Substitutions in an antibody Fv against PTS fructose transporter subunit IIA

The target was PTS fructose transporter subunit IIA from Rhodobacterales: MIGIVIVGHGRLAEEYLAAIEHVMGPQKGIRAVSIAAECDRSKKQSEICDVANFVDTGTGVIVVTDMFGGSPSNLSMKACDCDNRRILYGANLPMLLKLAKSRTMSVDQALNVSMEAGKKYINCCNGSAGI

The starting Fv, numbered sequentially along each chain, was: VH: QVQLQQSGPRLVRPSQTLSLTCAISGDSITNSDHFWSWIRQSPSRGLEWLGRTYASNPKTNKYAVSVESRITVNPDTSRNQFTLQLNSVTPEDTALYYCARITVRPDVLLLFDYWGQGTLVTVSS VL: QSALTQPASVSGSPGQSITISCTGTSSDMRWSEYLHWYQQHPDKAPKVLLYEVSKRPSGVSSRFSGSKSGNTASLTISGLQAEDQADYHCQSLTGRGRLVFGGGTKLTVL

Predicted structure:
């Protein structure tokens, strides 16, 4: 089963994990790592690598970050510097829920379906139609 | 319900290849919720995980570091079974060999929930 | 060559409580969801006793309990009975999808 590491600013990763578990129940092999404004970058990079190794059951790891080019993405690069590990940027809850349901696929297939789910549910409407 | 039935030789000469088979009933080897594993047991080392296959994605097969240069675990989906091949055996490979199923589900990870009956293999001249 | 350390043997009298320890490195013991226990009677394959440190599968007596503190997991058998005489094995994940067992503990009921 694909391991998942959610890395985000402040408590964002922890709240995403809580939201996934609220919807789907407990999820083994999914972890959250928080990036504080004044964190030690070397220690945090090592922490992300260690967590990625912990969730790795041998079928791959996806590190999911809140945005492209931020500290979560940059500090996660080394954790994915080996075979069958990828970084997925720009997390939202539909993307994360789809990823959590896709952990028995190959890493590449899981990435594709999760990115599609994340994009599909970005839209707008007028608030009077909100039933 | 789920049963793992082992077969293979009980005596193997040094430098030869040890080959064992595990037949699955009550489940499919292609079930993506499970890994299929080999373990061995000796008085001096206890239980030793050797490796496992994932028939849904065999490229992700994993082996213990101690044997990874000599071991192969292969699924046979047409017969609903999997095999152990351990090359270049020595007397140190004498052990009781088990096959087992491993859970890879969101509710339970990496639990050896069903085991074969065991095959005692002696490596001797 | 086990990465997890267990006592080789433990003994107790019927009705007593005994504890079997399993000690590993911080990396092997960090995550409770990979820490499982197996019971193995003579001439039989191991079977699941406890999973995720302390959870009992259906059919396992409440006399078996588990805990973890730091890098040591503990299996406790209360009200020891003759049929508890068996080998007991702990299991964890060593990382990167590799599994490890403890050396095993032979429990003798006196």
């Amino acid at each position: 089963m694909i391991g998942i590491v959610i890395v985000g600013h402040g408590r964002l990763a922890e709240e995403y994990l809580a939201a996934i578990e609220h919807v789907m129940g407990p999820q083994k092999g999914i972890r959250a790592v928080s990036i504080a404004a004044e964190c030690d970058r070397s220690k945090k990079q090592s922490e992300i690598c260690d967590v990625a190794n912990f969730v790795d059951t041998g079928t791959g790891v996806i590190v999911v970050t809140d945005m492209f080019g931020g500290s979560p993405s940059n500090l996660s690069m080394k954790a994915c510097d080996c075979d069958n590990r990828r970084i997925l940027y720009g997390a939202n809850l539909p993307m994360l829920l789809k990823l959590a349901k896709s952990r028995t696929m190959s890493v590449d297939q899981a990435l594709n379906v999760s990115m599609e789910a994340g994009k599909k549910y970005i839209n707008c409407c007028n608030g009077s139609a909100g039933i | 319900q789920v049963q793992l039935q082992q077969s293979g030789p009980r005596l193997v000469r040094p430098s030869q290849t040890l080959s064992l088979t595990c037949a699955i009933s009550g489940d499919s080897i292609t079930n993506s919720d499970h890994f299929w594993s080999w373990i061995r047991q000796s008085p001096s080392r206890g239980l030793e995980w050797l490796g496992r296959t994932y028939a849904s994605n065999p490229k992700t097969n994993k082996y213990a570091v101690s044997v990874e240069s000599r071991i192969t675990v292969n699924p046979d989906t047409s017969r609903n079974q999997f095999t152990l091949q351990l090359n270049s055996v020595t007397p140190e490979d004498t052990a009781l060999y088990y096959c087992a199923r491993i859970t890879v589900r969101p509710d339970v990870l990496l639990l050896f929930d069903y085991w074969g009956q065991g095959t005692l293999v002696t490596v001797s001249s | 060559q086990s990465a997890l350390t267990q006592p080789a043997s433990v003994s107790g009298s019927p009705g007593q409580s005994i504890t079997i320890s399993c000690t590993g490195t911080s990396s092997d013991m960090r995550w409770s969801e990979y820490l499982h226990w197996y019971q193995q009677h003579p001439d039989k394959a191991p079977k699941v006793l406890l999973y995720e440190v302390s959870k009992r599968p259906s059919g396992v007596s409440s006399r078996f309990s588990g805990s973890k503190s730091g890098n040591t997991a503990s299996l406790t058998i209360s009200g020891l009975q003759a049929e508890d005489q068996a080998d007991y094995h702990c299991q964890s994940l060593t990382g990167r999808g590799r599994l490890v067992f403890g050396g095993g503990t032979k429990l003798t009921v006196l």

All structures and binding effects described here were computed rather than measured.

The first mutant carried VH S32H/VL R96L, and the predicted outcome was a large decline in binding. In the starting design, VH S32 rested against target T104, and VL R96 lay near the like-charged target R85. Leucine would remove that repulsion, but the mutant could not be placed reliably on the target, and neither substitution could be singled out as the cause.

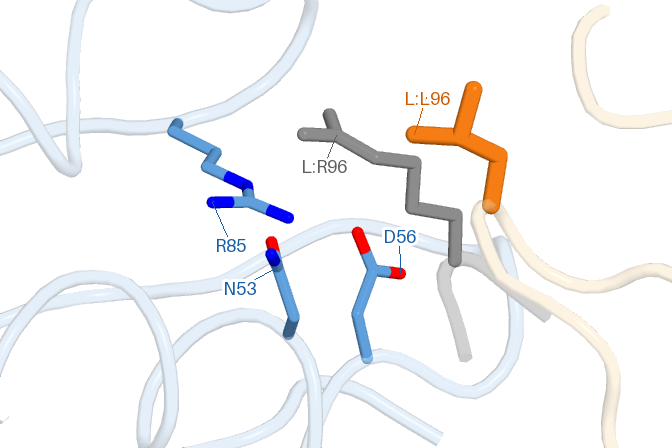
VL R96L near target N53, D56 and R85, with the old side chain gray, the new one orange and target residues blue. These views use one predicted model apiece and draw its polar contacts as dashes; some don't hold up in repeat predictions, and the text doesn't count them.

Adding VH T60S to the starting design was expected to make binding much weaker. VH T60, in CDR-H2, had packed against target T59, whereas the mutant gave no dependable pose. Serine keeps the hydroxyl but lacks the methyl group, which may have supported that packing.

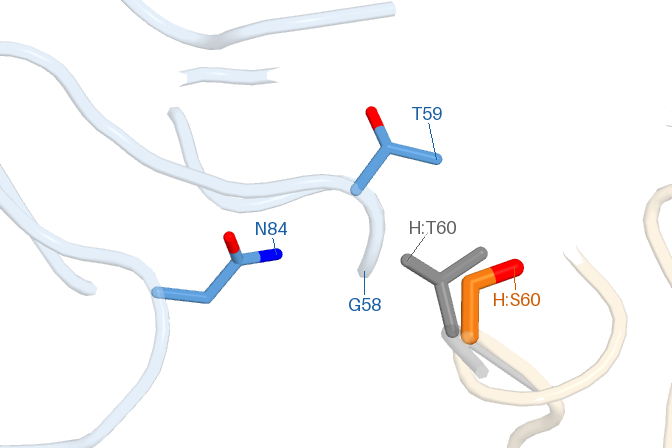
VH T60S laid onto the earlier design's pose, with target G58, T59 and N84.

VL L93F pushed predicted binding sharply upward. The CDR-L3 leucine had only grazed target F54 and D56, while phenylalanine packed against F54, suggesting that the larger ring filled space beside an aromatic partner. Elsewhere, VH F35 reached target T57, VH L109 reached target M1, and VL E33 gained a hydrogen bond to the backbone of target G29. This mutant became the working design.

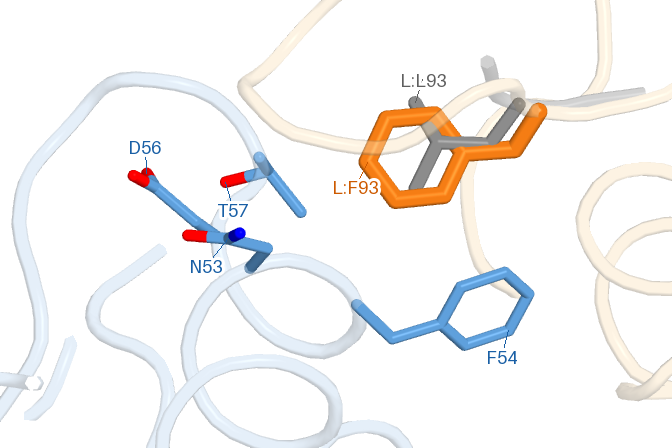
VL L93F with target N53, F54, D56 and T57.

VH Y54R was introduced next, and the computed result was a steep decline in binding. The CDR-H2 tyrosine had lain against target T59, and no reliable complex was obtained with arginine. A flexible, charged side chain was probably a poor replacement for a flat ring there.

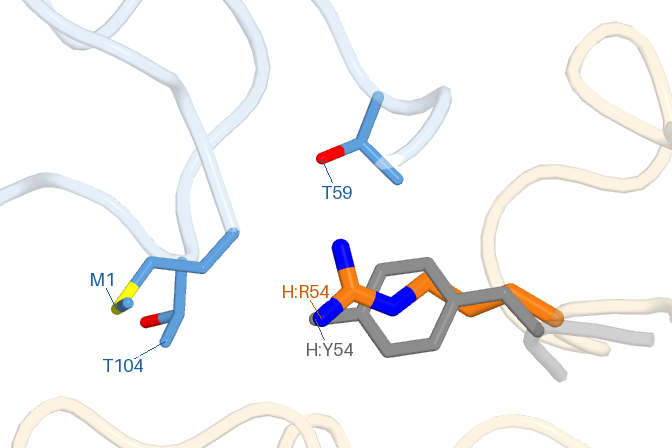
VH Y54R with target M1, T59 and T104.

With VL G95S/R96T added, binding was predicted to be far weaker. VL G95 had only brushed target N53 and D56. VL R96, despite the nearby target R85, packed on target N53 in the working design and formed hydrogen bonds with it, including between their backbones. The mutant's placement was uncertain, so losing either the arginine's contacts or the glycine's flexibility could have been responsible.

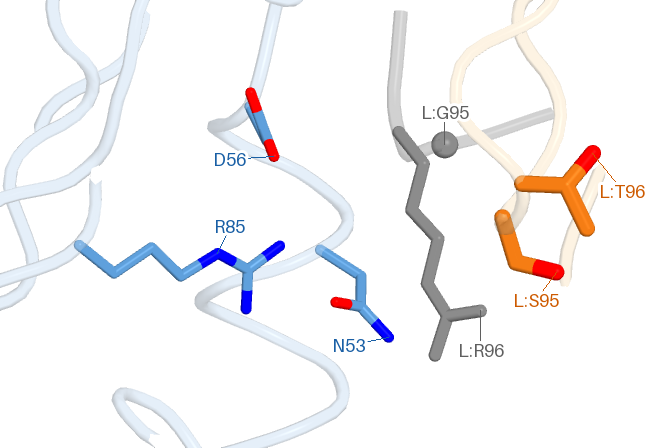
VL G95S/R96T laid onto the earlier design's pose, with target N53, D56 and R85.

VH S32P/VL T94I moved modelled binding upward. Proline kept the serine's contact with target T104 and may have stiffened CDR-H1. VL I94 lightly touched target F54, where threonine had made no steady contact, and the backbone of VH D107 gained a hydrogen bond to target K28. The contributions could not be separated, and both substitutions entered the working design.

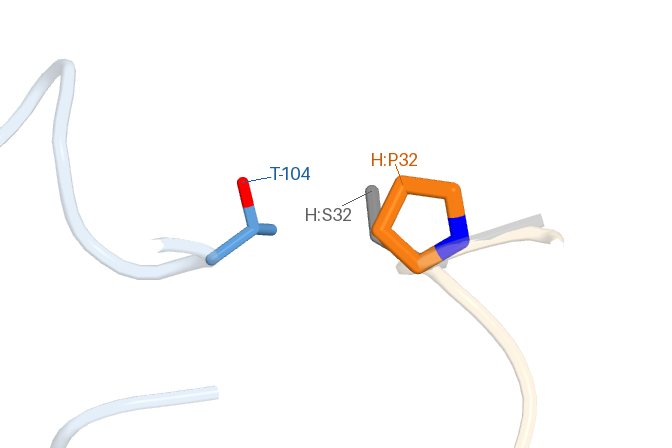
VH S32P with target T104.

The next mutant carried VH P106K, and the predicted outcome was a decline. Like proline, lysine packed on target M1 and formed a backbone hydrogen bond with target K28, but the neighbouring bond from VH D107 to target K28 disappeared. Proline's rigid ring may have held this part of CDR-H3 in a suitable shape.

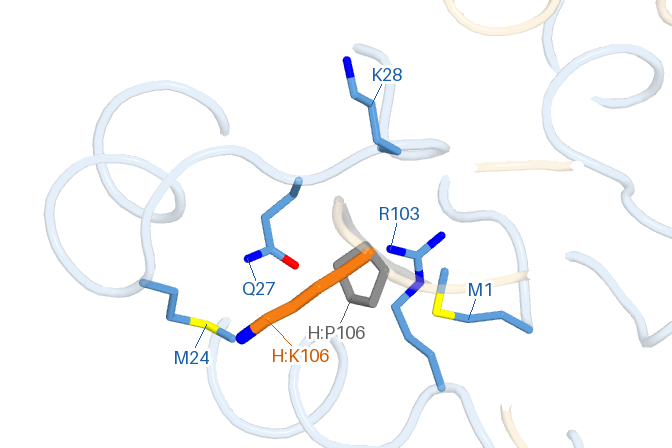
VH P106K with target M1, Q27 and K28.

Adding VL Y34W/F93R was expected to weaken binding greatly. VL W34 kept the tyrosine's hydrogen bond to the backbone of target F54 and added packing on target F54 and T57. VL R93 still lay against target F54 and bonded to the backbone of target N53 and F54. However, VH L110 lost target T57, and VL R96 lost its backbone bond with target N53. Extra bulk or a partly buried charge may have outweighed the new contacts.

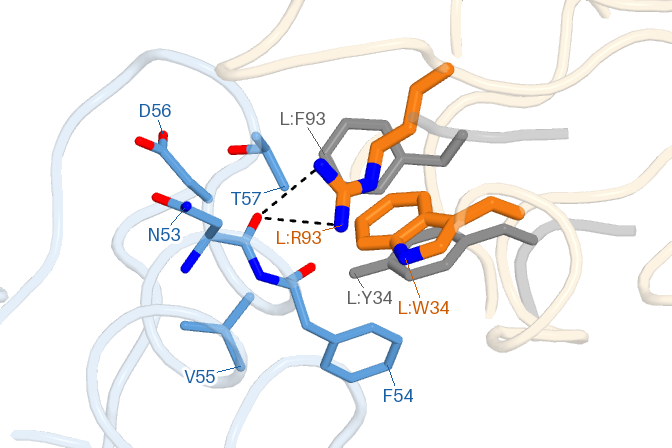
VL Y34W/F93R with target N53, F54, D56 and T57.

VH V104N raised predicted binding. Valine had packed on target M1 and T57. Asparagine stayed against M1 and added a hydrogen bond to its backbone, while VH L109 took up contact with target T57. A compact amide seemed to suit this site by supplying a polar partner with little added bulk. The substitution was carried into the working design.

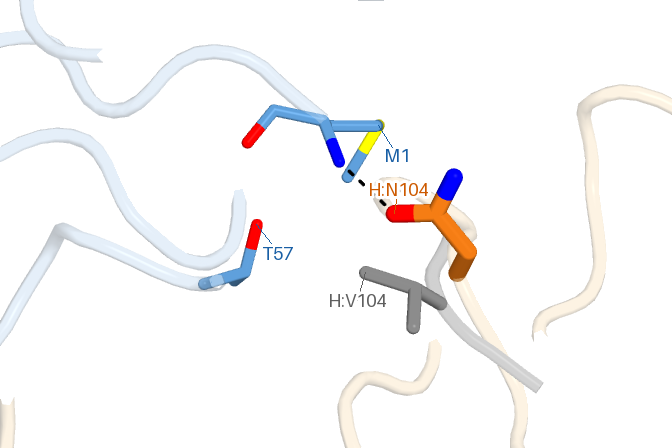
VH V104N with target M1 and T57.

When VL F93I/R96Y was introduced, the computed outcome was a decline. VL I93 lost the packing on target F54 and only skimmed target D56, while VL Y96 rested on target N53 without the arginine's hydrogen bonds. The hydrogen bond from VH N104 moved from target M1 to T57, that from VH R52 moved from target T57 to G58, and VH F35 left target T57. Either substitution could have caused this shift.

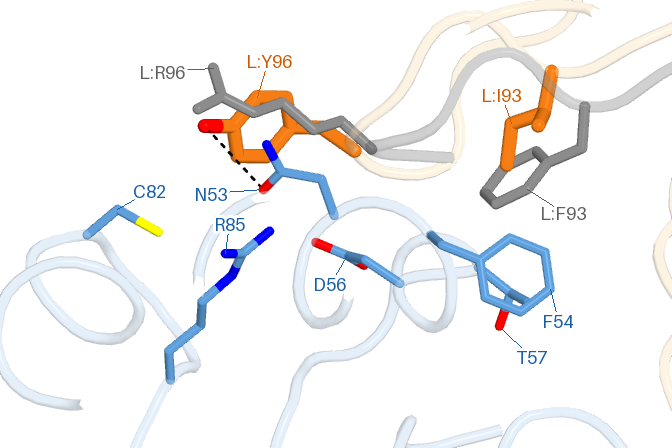
VL F93I/R96Y with target N53, F54, D56 and R85.

Adding VH D107I/VL W31Y was predicted to leave binding about the same. VH I107 kept the hydrogen bond to target K28, plausibly because it came from the backbone. VL Y31 covered target R31 and F54 as tryptophan had, although VL R96 lost a hydrogen bond to target N53. The working design was left unchanged.

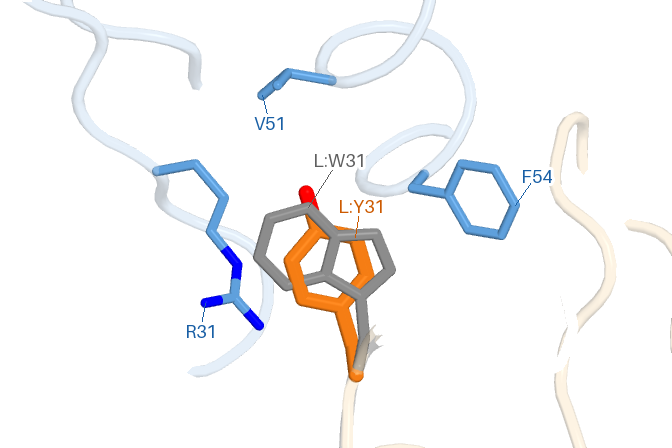
VL W31Y with target R31, V51 and F54.

VH F35H pushed modelled binding downward. Phenylalanine had spanned target T57 and T59, whereas histidine made only glancing contact with target M1 and T59. VH N104 also left target M1 to bond with target T57, which VH L109 no longer packed against. The smaller, more polar ring probably filled this space less well.

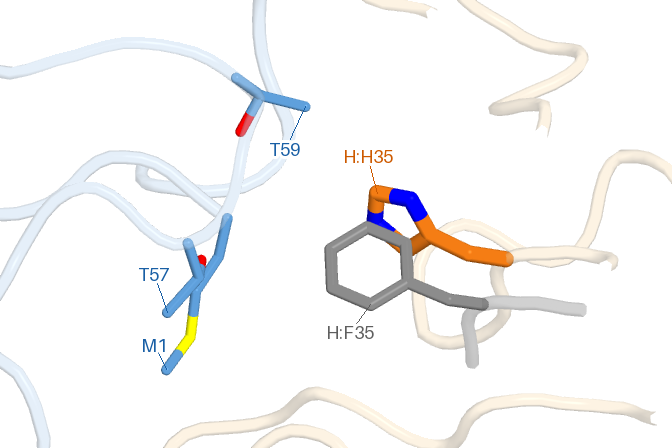
VH F35H with target M1, T57 and T59.

A further mutant carried VL F93L/G97L, and the expected effect on binding was a decline. Restoring leucine at VL 93 gave up the packing on target F54. VL L97 lay across target D56, T57 and G58 but lacked the glycine's backbone bond with D56, and the VH contacts shifted as they had with VL F93I/R96Y. The earlier result for VL L93F implicated the lost ring, leaving the effect of VL G97L unresolved.

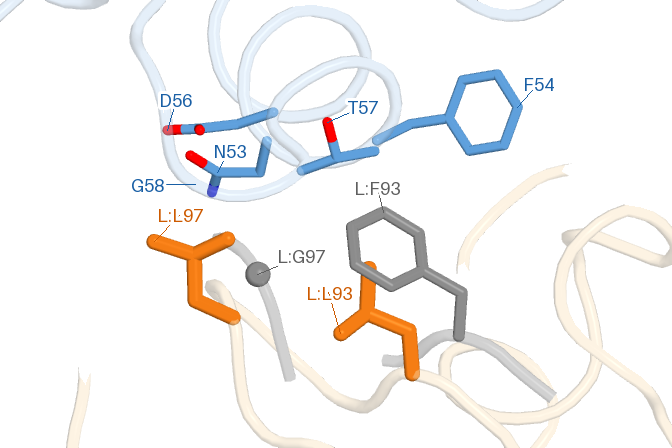
VL F93L/G97L with target F54, D56, T57 and G58.

With VH T60S/VL W31S added, binding was computed to be much weaker. VH S60 traded packing on target T59 for a hydrogen bond to the backbone of target G58. VL S31 still touched target F54 but bonded to target R31 instead of packing on it. VL R30 and Y34 closed on target F54 as VL S27 withdrew, and VH F35 lost target T57. Because VH T60S alone had fared badly in the starting design, the loss could not be assigned to the missing tryptophan.

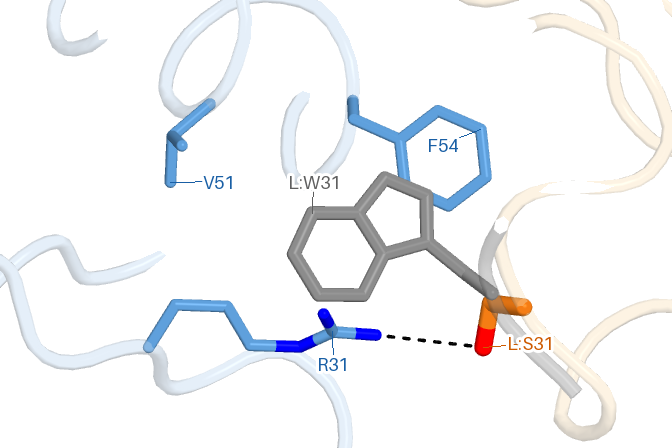
VL W31S with target R31, V51 and F54.

VH P106W lowered predicted binding. Tryptophan preserved the contacts with target M1 and K28 and extended to target P26 and Q27, but VH L109 lost its packing on target T57. As with lysine, the result suggested that proline's constraint on the loop mattered more than side-chain reach.

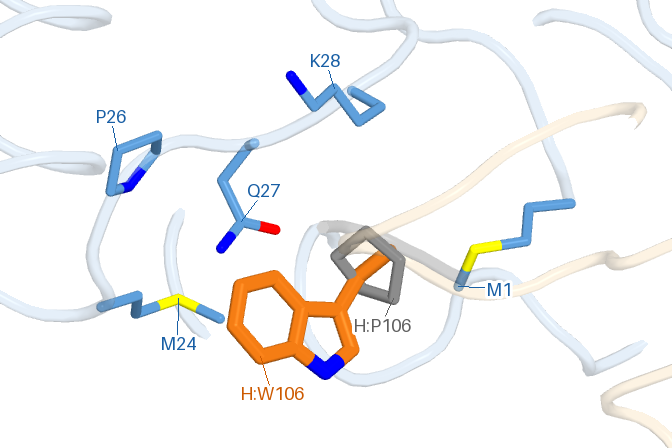
VH P106W with target M1, P26, Q27 and K28.

VL G95H was then introduced, and the modelled outcome was a decline. Glycine had scarcely met target N53, F54 and D56. Histidine packed on N53 and VL Y34 reached target T57, but VH F35 and L109 lost target T57 and VL S27 lost target F54. A side chain here may have displaced the surrounding loops.

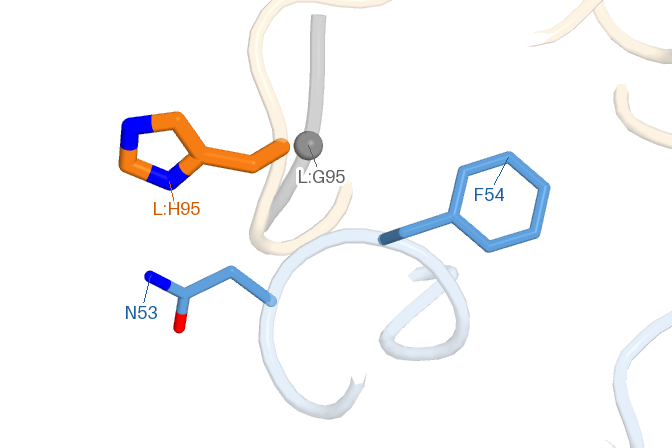
VL G95H with target N53 and F54.

Adding VH N104F was expected to make binding far weaker. Asparagine had packed on target M1 and bonded to its backbone, while the mutant yielded no trustworthy pose. Since the nonpolar valine had been accommodated, the ring's size was a likelier cause than the missing hydrogen bond alone.

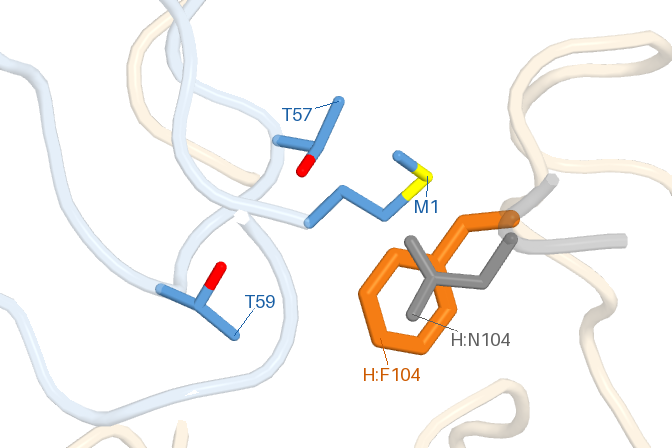
VH N104F with target M1, T57 and T59.

The best design overall carried VH S32P/V104N and VL L93F/T94I. It had a confidently modelled interface and was predicted to bind far better than the starting design. Its sequence was: VH: QVQLQQSGPRLVRPSQTLSLTCAISGDSITNPDHFWSWIRQSPSRGLEWLGRTYASNPKTNKYAVSVESRITVNPDTSRNQFTLQLNSVTPEDTALYYCARITNRPDVLLLFDYWGQGTLVTVSS VL: QSALTQPASVSGSPGQSITISCTGTSSDMRWSEYLHWYQQHPDKAPKVLLYEVSKRPSGVSSRFSGSKSGNTASLTISGLQAEDQADYHCQSFIGRGRLVFGGGTKLTVL

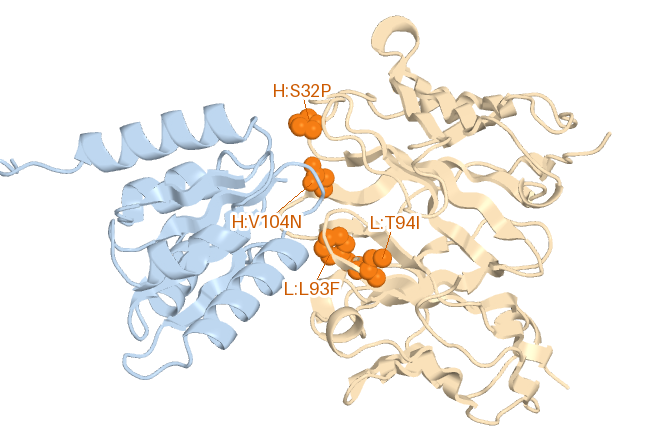
The final complex, with the target pale blue, the binder pale orange and side chains that differ from the start as orange spheres.

Taken together, the predictions favored aromatic packing around target F54, most clearly from phenylalanine at VL 93, with tryptophan or apparently tyrosine at VL 31. Along target T57 to T59, they favored the rings of VH F35 and Y54 and the methyl-bearing VH T60, alongside VH L109 and L110. Near target M1 and K28, they favored a compact hydrogen-bonding residue at VH 104 and proline at VH 106. VH P32 and VL I94 were supported only as a pair. The best design also retained salt bridges from VL E33 to target R31 and VL E52 to target K28, and hydrogen bonds from VL Y34, R96 and G97 to target F54, N53 and D56, respectively, though none was tested in isolation.

The predictions disfavored bulk at VH 104 or VL 95, more polar replacements for VH F35 or Y54, and trimming VH T60. New local contacts were generally a poor trade when they came at the expense of established packing on target F54 and T57 or of hydrogen bonds to the target's backbone.